The target is a four helix bundle protein from Bythopirellula goksoeyrii.

Target sequence: MFTFEKLDVWTKSIELTDVIYQVIENLPHDEMYGLSSHLYEAVVSIPTNIAVGCERVTNNDFAHFVSVAYGSLMKTISLLEVVRRRDLVSLTTFATVYALCEELARMLSDLSSSLEKRSKSIPPKISTPNTSLC

Starting nanobody (VHH) binder, numbered sequentially along the chain: EVQLVESGGGLVQAGGFLRLSCELRGSTSSNDITAWFRQAPGKEREFVAGMGRTTYYAEFVKGRFTISRDNAKSTVYLQMSSLKPEDTAIYFCARLAIRIDRGPSQLREYWGRGTQVTVSS

In silico complex, binder last:
Amino acid sequence: MFTFEKLDVWTKSIELTDVIYQVIENLPHDEMYGLSSHLYEAVVSIPTNIAVGCERVTNNDFAHFVSVAYGSLMKTISLLEVVRRRDLVSLTTFATVYALCEELARMLSDLSSSLEKRSKSIPPKISTPNTSLC
Amino acid sequence: EVQLVESGGGLVQAGGFLRLSCELRGSTSSNDITAWFRQAPGKEREFVAGMGRTTYYAEFVKGRFTISRDNAKSTVYLQMSSLKPEDTAIYFCARLAIRIDRGPSQLREYWGRGTQVTVSS
Repeated sequence: MFTFEKLDVWTKSIELTDVIYQVIENLPHDEMYGLSSHLYEAVVSIPTNIAVGCERVTNNDFAHFVSVAYGSLMKTISLLEVVRRRDLVSLTTFATVYALCEELARMLSDLSSSLEKRSKSIPPKISTPNTSLC
Repeated sequence: EVQLVESGGGLVQAGGFLRLSCELRGSTSSNDITAWFRQAPGKEREFVAGMGRTTYYAEFVKGRFTISRDNAKSTVYLQMSSLKPEDTAIYFCARLAIRIDRGPSQLREYWGRGTQVTVSS
């Protein structure tokens, strides 16, 4: 079992991917190279970047991948709104997926904040006069 | 044919507790999402909580509700605590059938008839 498989945020992103695939399968064929392609790319990028970032050596590197995953989630949400406005998904399905997206966004944000705190080593504040390094 | 039967609604005072049940009848997939929605008089139906592989909640829940599942009874529960008058609504159980295989599959929604929850101040 890889380390990233133990992360709740990764599991949540995989569940989002499963649901988005169902949405994609119900889109009209003439949307294949538009909404379907962009939605597929955006949603798959979320768990991929979490997995890659989880294996990085530094917290700053991991935080970068978390930021990319967060951006991909925002893209997914934006594309879902386009799908909803074109009546390509029911309001029930949209609301369910949107709630999953909101929870995933909170989890990614919490992870990003945690990594930022860890990457801020608490530098000893050197008490040398007239010198400040912060 | 898939059927959803809600129960457990009723009248409760503010700060009280209720547990709603949604019994799932018929042939269903374990990959399906079960969700609770609610509709207050004069308002649109809104998402409350959902369960697939994980659980997720509307922000207004703020940890007051917990969705859970008993696979042996084919039942999904909504445990509601710290109830407020604003929670007064008809609560609906919904199931979103997520299909992985090919065939004549479309995303399908199944709804229960709803159960009334009334929270008095």

Every structure and outcome below is a computed prediction, and none has been confirmed by experiment.

The first step makes two binder mutations, Y56→N/L96→T. Y56 in CDR2 rests against target T96, L100 and E103, and L96 in CDR3 also touches target T96. When the pair is introduced, the predicted complex is much weaker, and the starting sequence remains the working design. The variant has no reliable placement on the target. Both new side chains are smaller and polar, so lost nonpolar packing is a plausible cause, although the two effects cannot be separated.

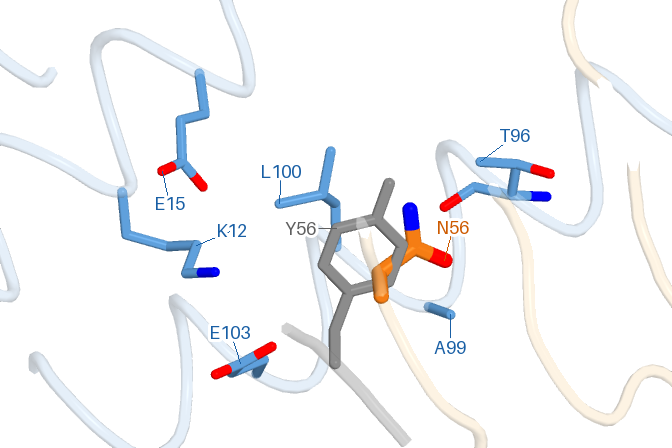
Y56→N is shown with the old side chain in gray, the new one in orange, and target residues including T96, A99, L100 and E103 in blue. Only one of the repeated predictions is pictured each time, with dashes for its possible hydrogen bonds; the description keeps to bonds found in a majority of the models.

The next step is L107→Y in CDR3, where the leucine lies against target T93 and forms a backbone hydrogen bond with target N26. The prediction for this mutation is that binding goes down, so leucine stays. The bound arrangement becomes uncertain. A larger, more rigid ring may fit poorly in the space beside target T93.

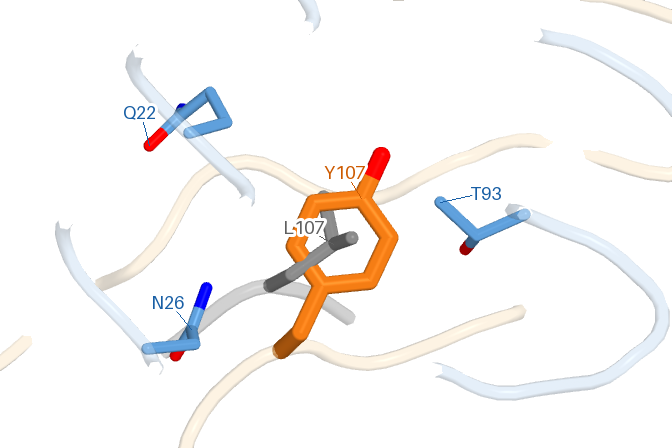
L107→Y is overlaid on the earlier design's pose, with target Q22, N26 and T93.

T54→D/I98→L changes two loops. T54 in CDR2 hydrogen bonds to target K12 and E15, and I98 in CDR3 touches target Q22. This variant's predicted affinity sinks far below that of the working design, and neither mutation is kept. No dependable pose emerges. Aspartate would bring a negative charge close to target E15 and might be repelled, but the leucine could also contribute.

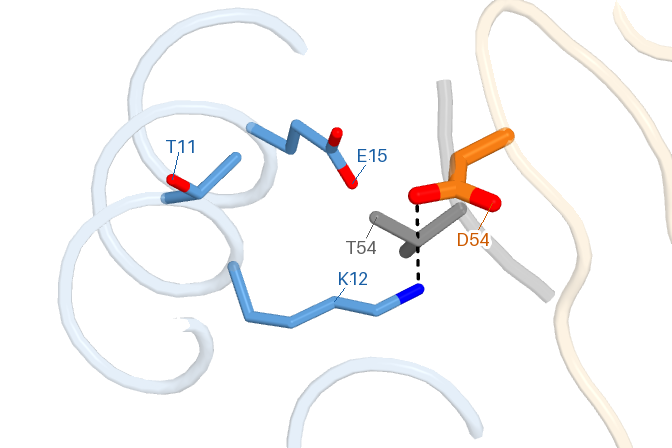
T54→D is shown with target T11, K12 and E15.

L96→P replaces the CDR3 leucine that leans on target T96. Modelled affinity after this mutation is essentially unchanged, and the working design keeps leucine. The binder shifts, and the proline meets target T92. In CDR2, T54 gains packing against target E15 but loses its hydrogen bond and packing with target K12, while R53 loses its backbone hydrogen bond with target E15. The interface seems able to rearrange around the missing leucine at little net cost.

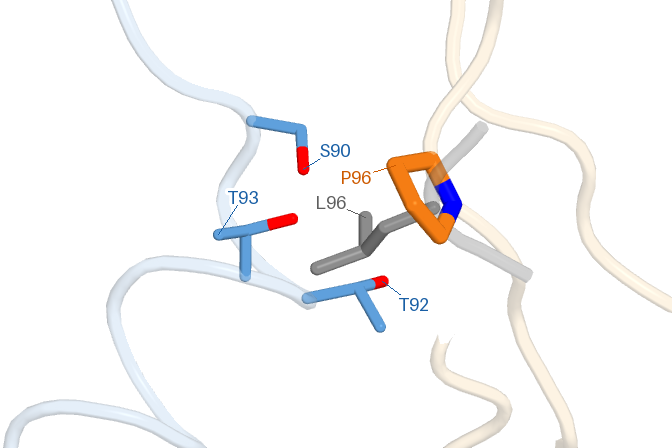
L96→P is shown with target S90, T92 and T93, with the old binder overlaid on the new pose.

Y56→H changes only the CDR2 tyrosine that covers target T96, L100 and E103. For this mutation, the model expects binding to fall, and tyrosine is retained. The new contacts cannot be assigned with confidence. Histidine is aromatic but smaller and more polar, which suggests that this patch needs a broad nonpolar face.

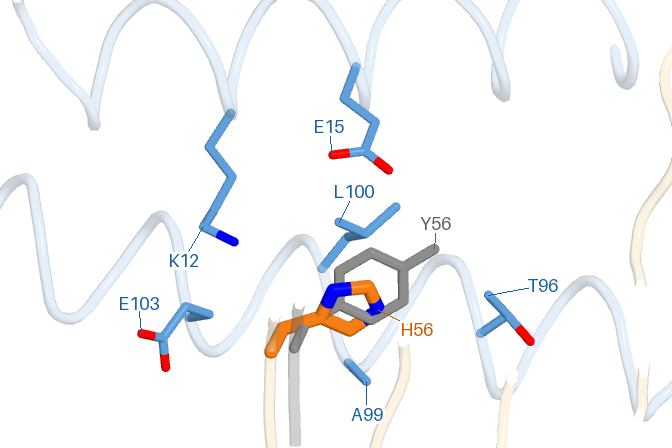
Y56→H is shown with target residues including T96, A99, L100 and E103.

R99→Y alters a CDR3 residue whose link to the target is a backbone hydrogen bond with Q22. One would expect this variant to bind more weakly than the working design, and it is set aside. Its position on the target is unresolved. Tyrosine could in principle keep a backbone bond, so the original contact does not explain the loss, though a bulky ring might disturb the loop.

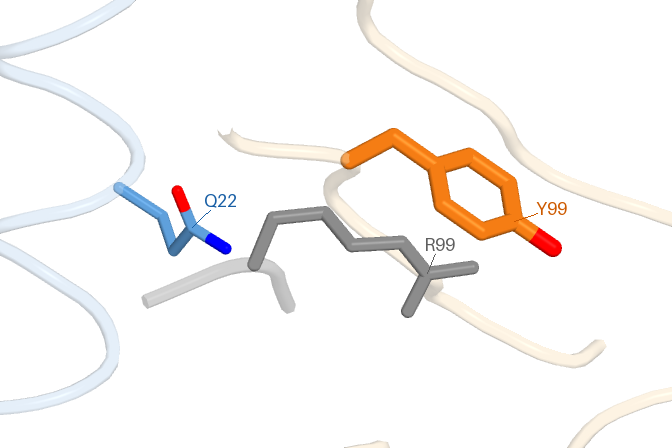
R99→Y is overlaid on the earlier design's pose, beside target Q22.

T54→V exchanges a hydroxyl for a methyl group in the CDR2 residue that hydrogen bonds to target K12 and E15. When valine is introduced, the modelled complex is weaker, so threonine stays. No trustworthy pose is found. Because the two side chains have nearly the same shape, the result points to the hydroxyl as the useful feature beside these charged target residues.

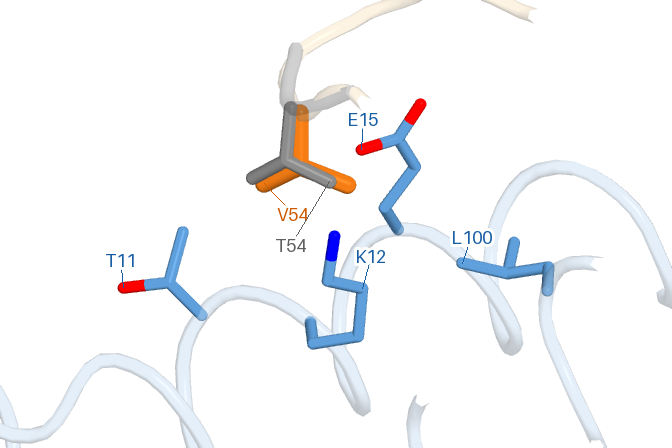
T54→V is overlaid on the earlier design's pose, with target T11, K12, E15 and L100.

E109→R reverses a charge in CDR3, where the glutamate hydrogen bonds to target S90 and T93 and lies against target T92. The prediction here is that binding drops sharply, and the mutation is discarded. The variant cannot be placed reliably. A carboxylate readily accepts hydrogen bonds from serine and threonine hydroxyls, and the longer arginine, a donor, probably cannot reproduce that arrangement.

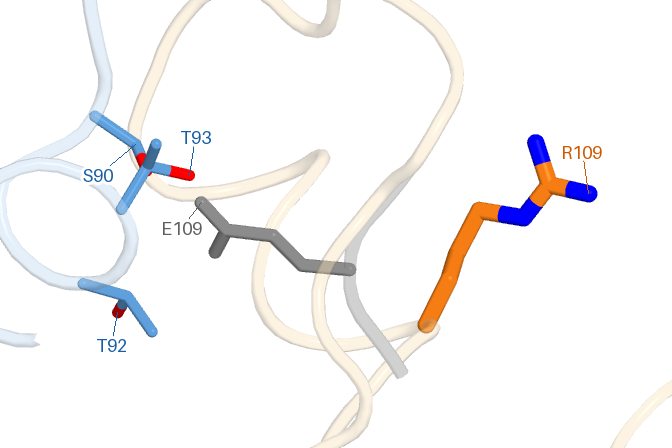
E109→R is overlaid on the earlier design's pose, with target S90, T92 and T93.

R99→G removes the side chain from the CDR3 residue that has a backbone hydrogen bond with target Q22. This variant's predicted affinity rises above that of the working design, and the mutation is carried forward. The glycine only grazes target Q22, but binder S105 gains a backbone hydrogen bond with target N26. Glycine may let the loop settle into a shape that is less accessible with arginine or tyrosine.

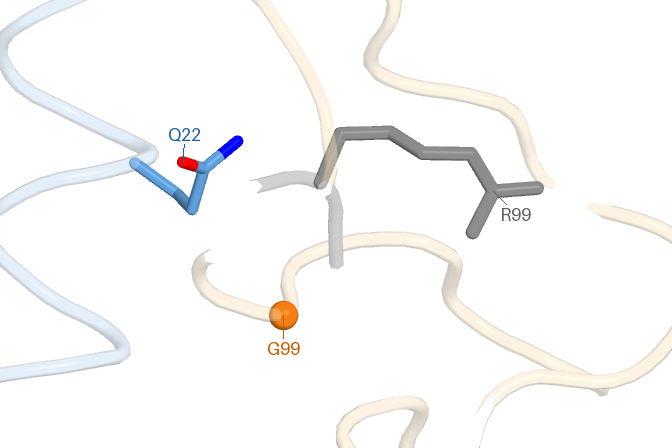
R99→G is shown beside target Q22, with the old binder overlaid on the new pose.

T54→R/R102→T is made on this new background. T54 still hydrogen bonds to target K12 and E15, whereas R102 in CDR3 has only marginal contact with target Q22. Computed affinity after the pair is greatly reduced, and both are dropped. The binding geometry is left uncertain. Losing the threonine hydroxyl and placing a long cation near target K12 are plausible causes, but the effect of R102→T alone is unknown.

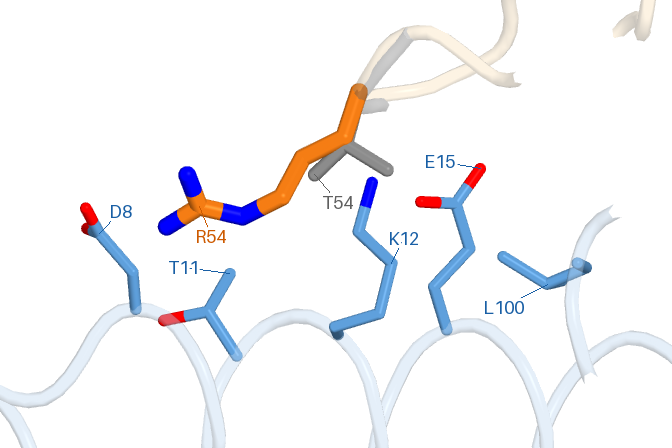
T54→R is overlaid on the earlier design's pose, with target residues including T11, K12 and E15.

T54→Y/Y56→M changes two CDR2 residues. T54 bonds to target K12 and E15, and Y56 now spans target T96, A99, L100 and E103. For this pair, the model expects binding to fall steeply, and the working design stands. There is no credible pose from which to read contacts. Tyrosine probably holds its hydroxyl too far out to replace threonine, and methionine lacks the flat ring at position 56. Either or both could account for the loss.

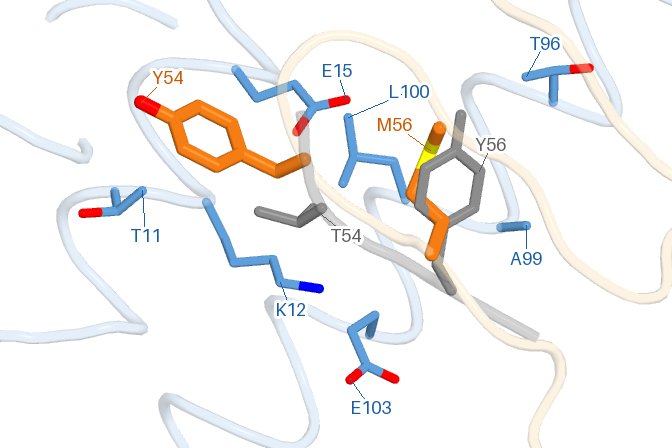
T54→Y/Y56→M is shown with target residues including K12, E15, T96, A99, L100 and E103.

P104→R replaces a CDR3 proline that just brushes target E25 and N26. One would expect this variant to bind about as tightly as the working design, which keeps proline. The arginine finds no lasting partner, even with the acidic target E25 nearby. It probably remains in solvent at the edge of the interface.

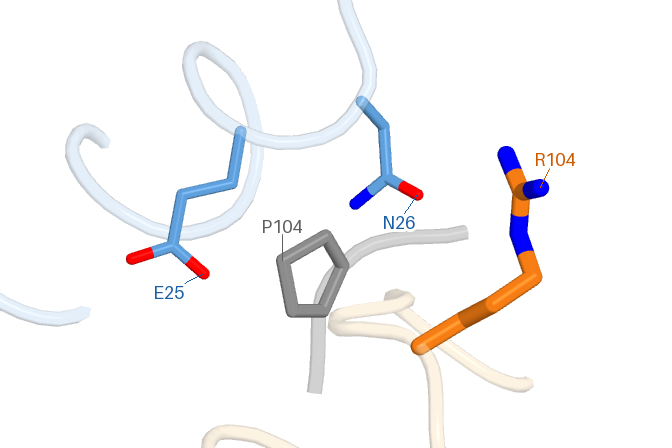
P104→R is shown with target E25 and N26.

I98→W enlarges a CDR3 residue that, in the working design, sits against target V19 and Q22. When tryptophan is introduced, the predicted complex is tighter, and the mutation joins R99→G. W98 touches the same target residues, while the backbone hydrogen bond between binder S105 and target N26 disappears. The broad indole ring likely covers this part of the helix more fully, enough to outweigh the lost bond.

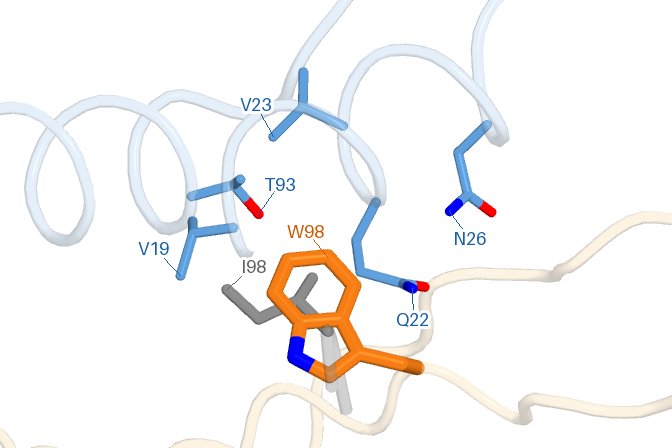
I98→W is shown with target V19, Q22, V23, N26 and T93.

L96→I moves the branch point of the CDR3 side chain that meets target T96. The prediction for this mutation is that binding stays about level, and leucine is kept. The isoleucine reaches target T93 as well as T96, without evident benefit. Together with the proline result, this suggests that the position tolerates several nonpolar shapes.

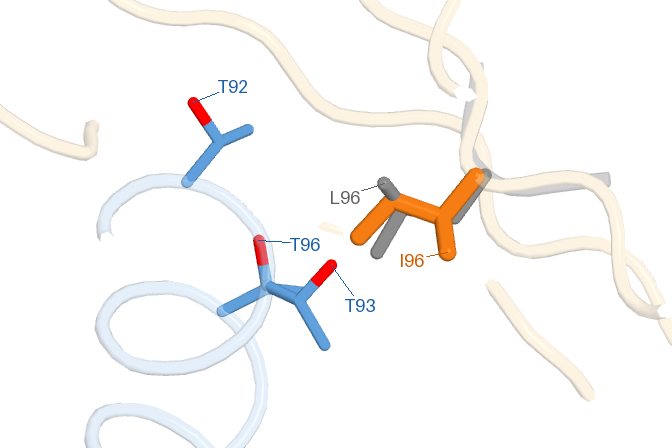
L96→I is shown with target T92, T93 and T96.

G52→R/Y56→F returns to CDR2. G52 scarcely reaches target E15, and Y56 lies across target T96, A99, L100 and E103. This variant's predicted affinity rises far above that of the working design, and both mutations are adopted. R52 lies against target E15 and forms salt bridges with target E15 and D18, while F56 preserves the tyrosine's packing. Elsewhere, binder E59 gains a salt bridge with target R106, binder I33 picks up contact with target V19, and binder R53 stops packing against target E15. The new charge pairs are a plausible source of the gain, and phenylalanine may suit the largely nonpolar patch beneath it, but neither mutation is tested alone.

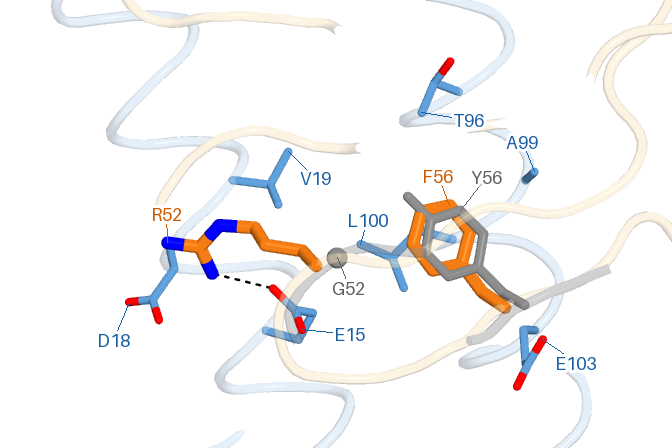
G52→R/Y56→F is shown with target E15, D18, V19, T96, A99, L100 and E103.

The best design overall carries G52→R/Y56→F/I98→W/R99→G and is predicted to bind far more tightly than the starting nanobody, with a confidently modelled interface.

Final sequence: EVQLVESGGGLVQAGGFLRLSCELRGSTSSNDITAWFRQAPGKEREFVAGMRRTTFYAEFVKGRFTISRDNAKSTVYLQMSSLKPEDTAIYFCARLAWGIDRGPSQLREYWGRGTQVTVSS

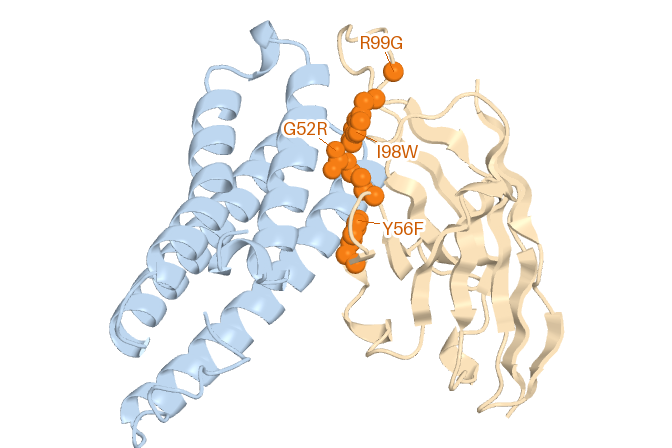
The whole final complex is shown with the target in pale blue, the binder in pale orange, and the side chains that differ from the start as orange spheres.

The predictions favor a binder that matches the charged and nonpolar patches of this mostly helical site. At target K12, E15 and D18, they favor arginines at binder positions 52 and 53 to pair with the acids, and threonine at 54 to supply a short hydrogen bonding side chain. Over target T96, A99, L100 and E103, they favor a phenyl ring at binder position 56, whose hydroxyl appears dispensable, at least alongside R52. Nearby, binder E59 pairs with target R106.

In CDR3, the preferred residues are tryptophan at 98, which covers target Q22 and V23 in the final model, glycine at 99, leucine at 107 against target T93, and glutamate at 109 to bond with target S90 and T93. Binder I33 in CDR1 and framework residues F37, F47 and W111 add packing but are never varied. Position 96 accepts leucine, isoleucine or proline, and an arginine at 104 adds nothing evident.

The predictions argue against a smaller polar residue at binder position 56, tyrosine at 99 or 107, and charge reversal at 109. They also argue against replacing T54, since every variant that does so, alone or in a pair, is expected to bind more weakly.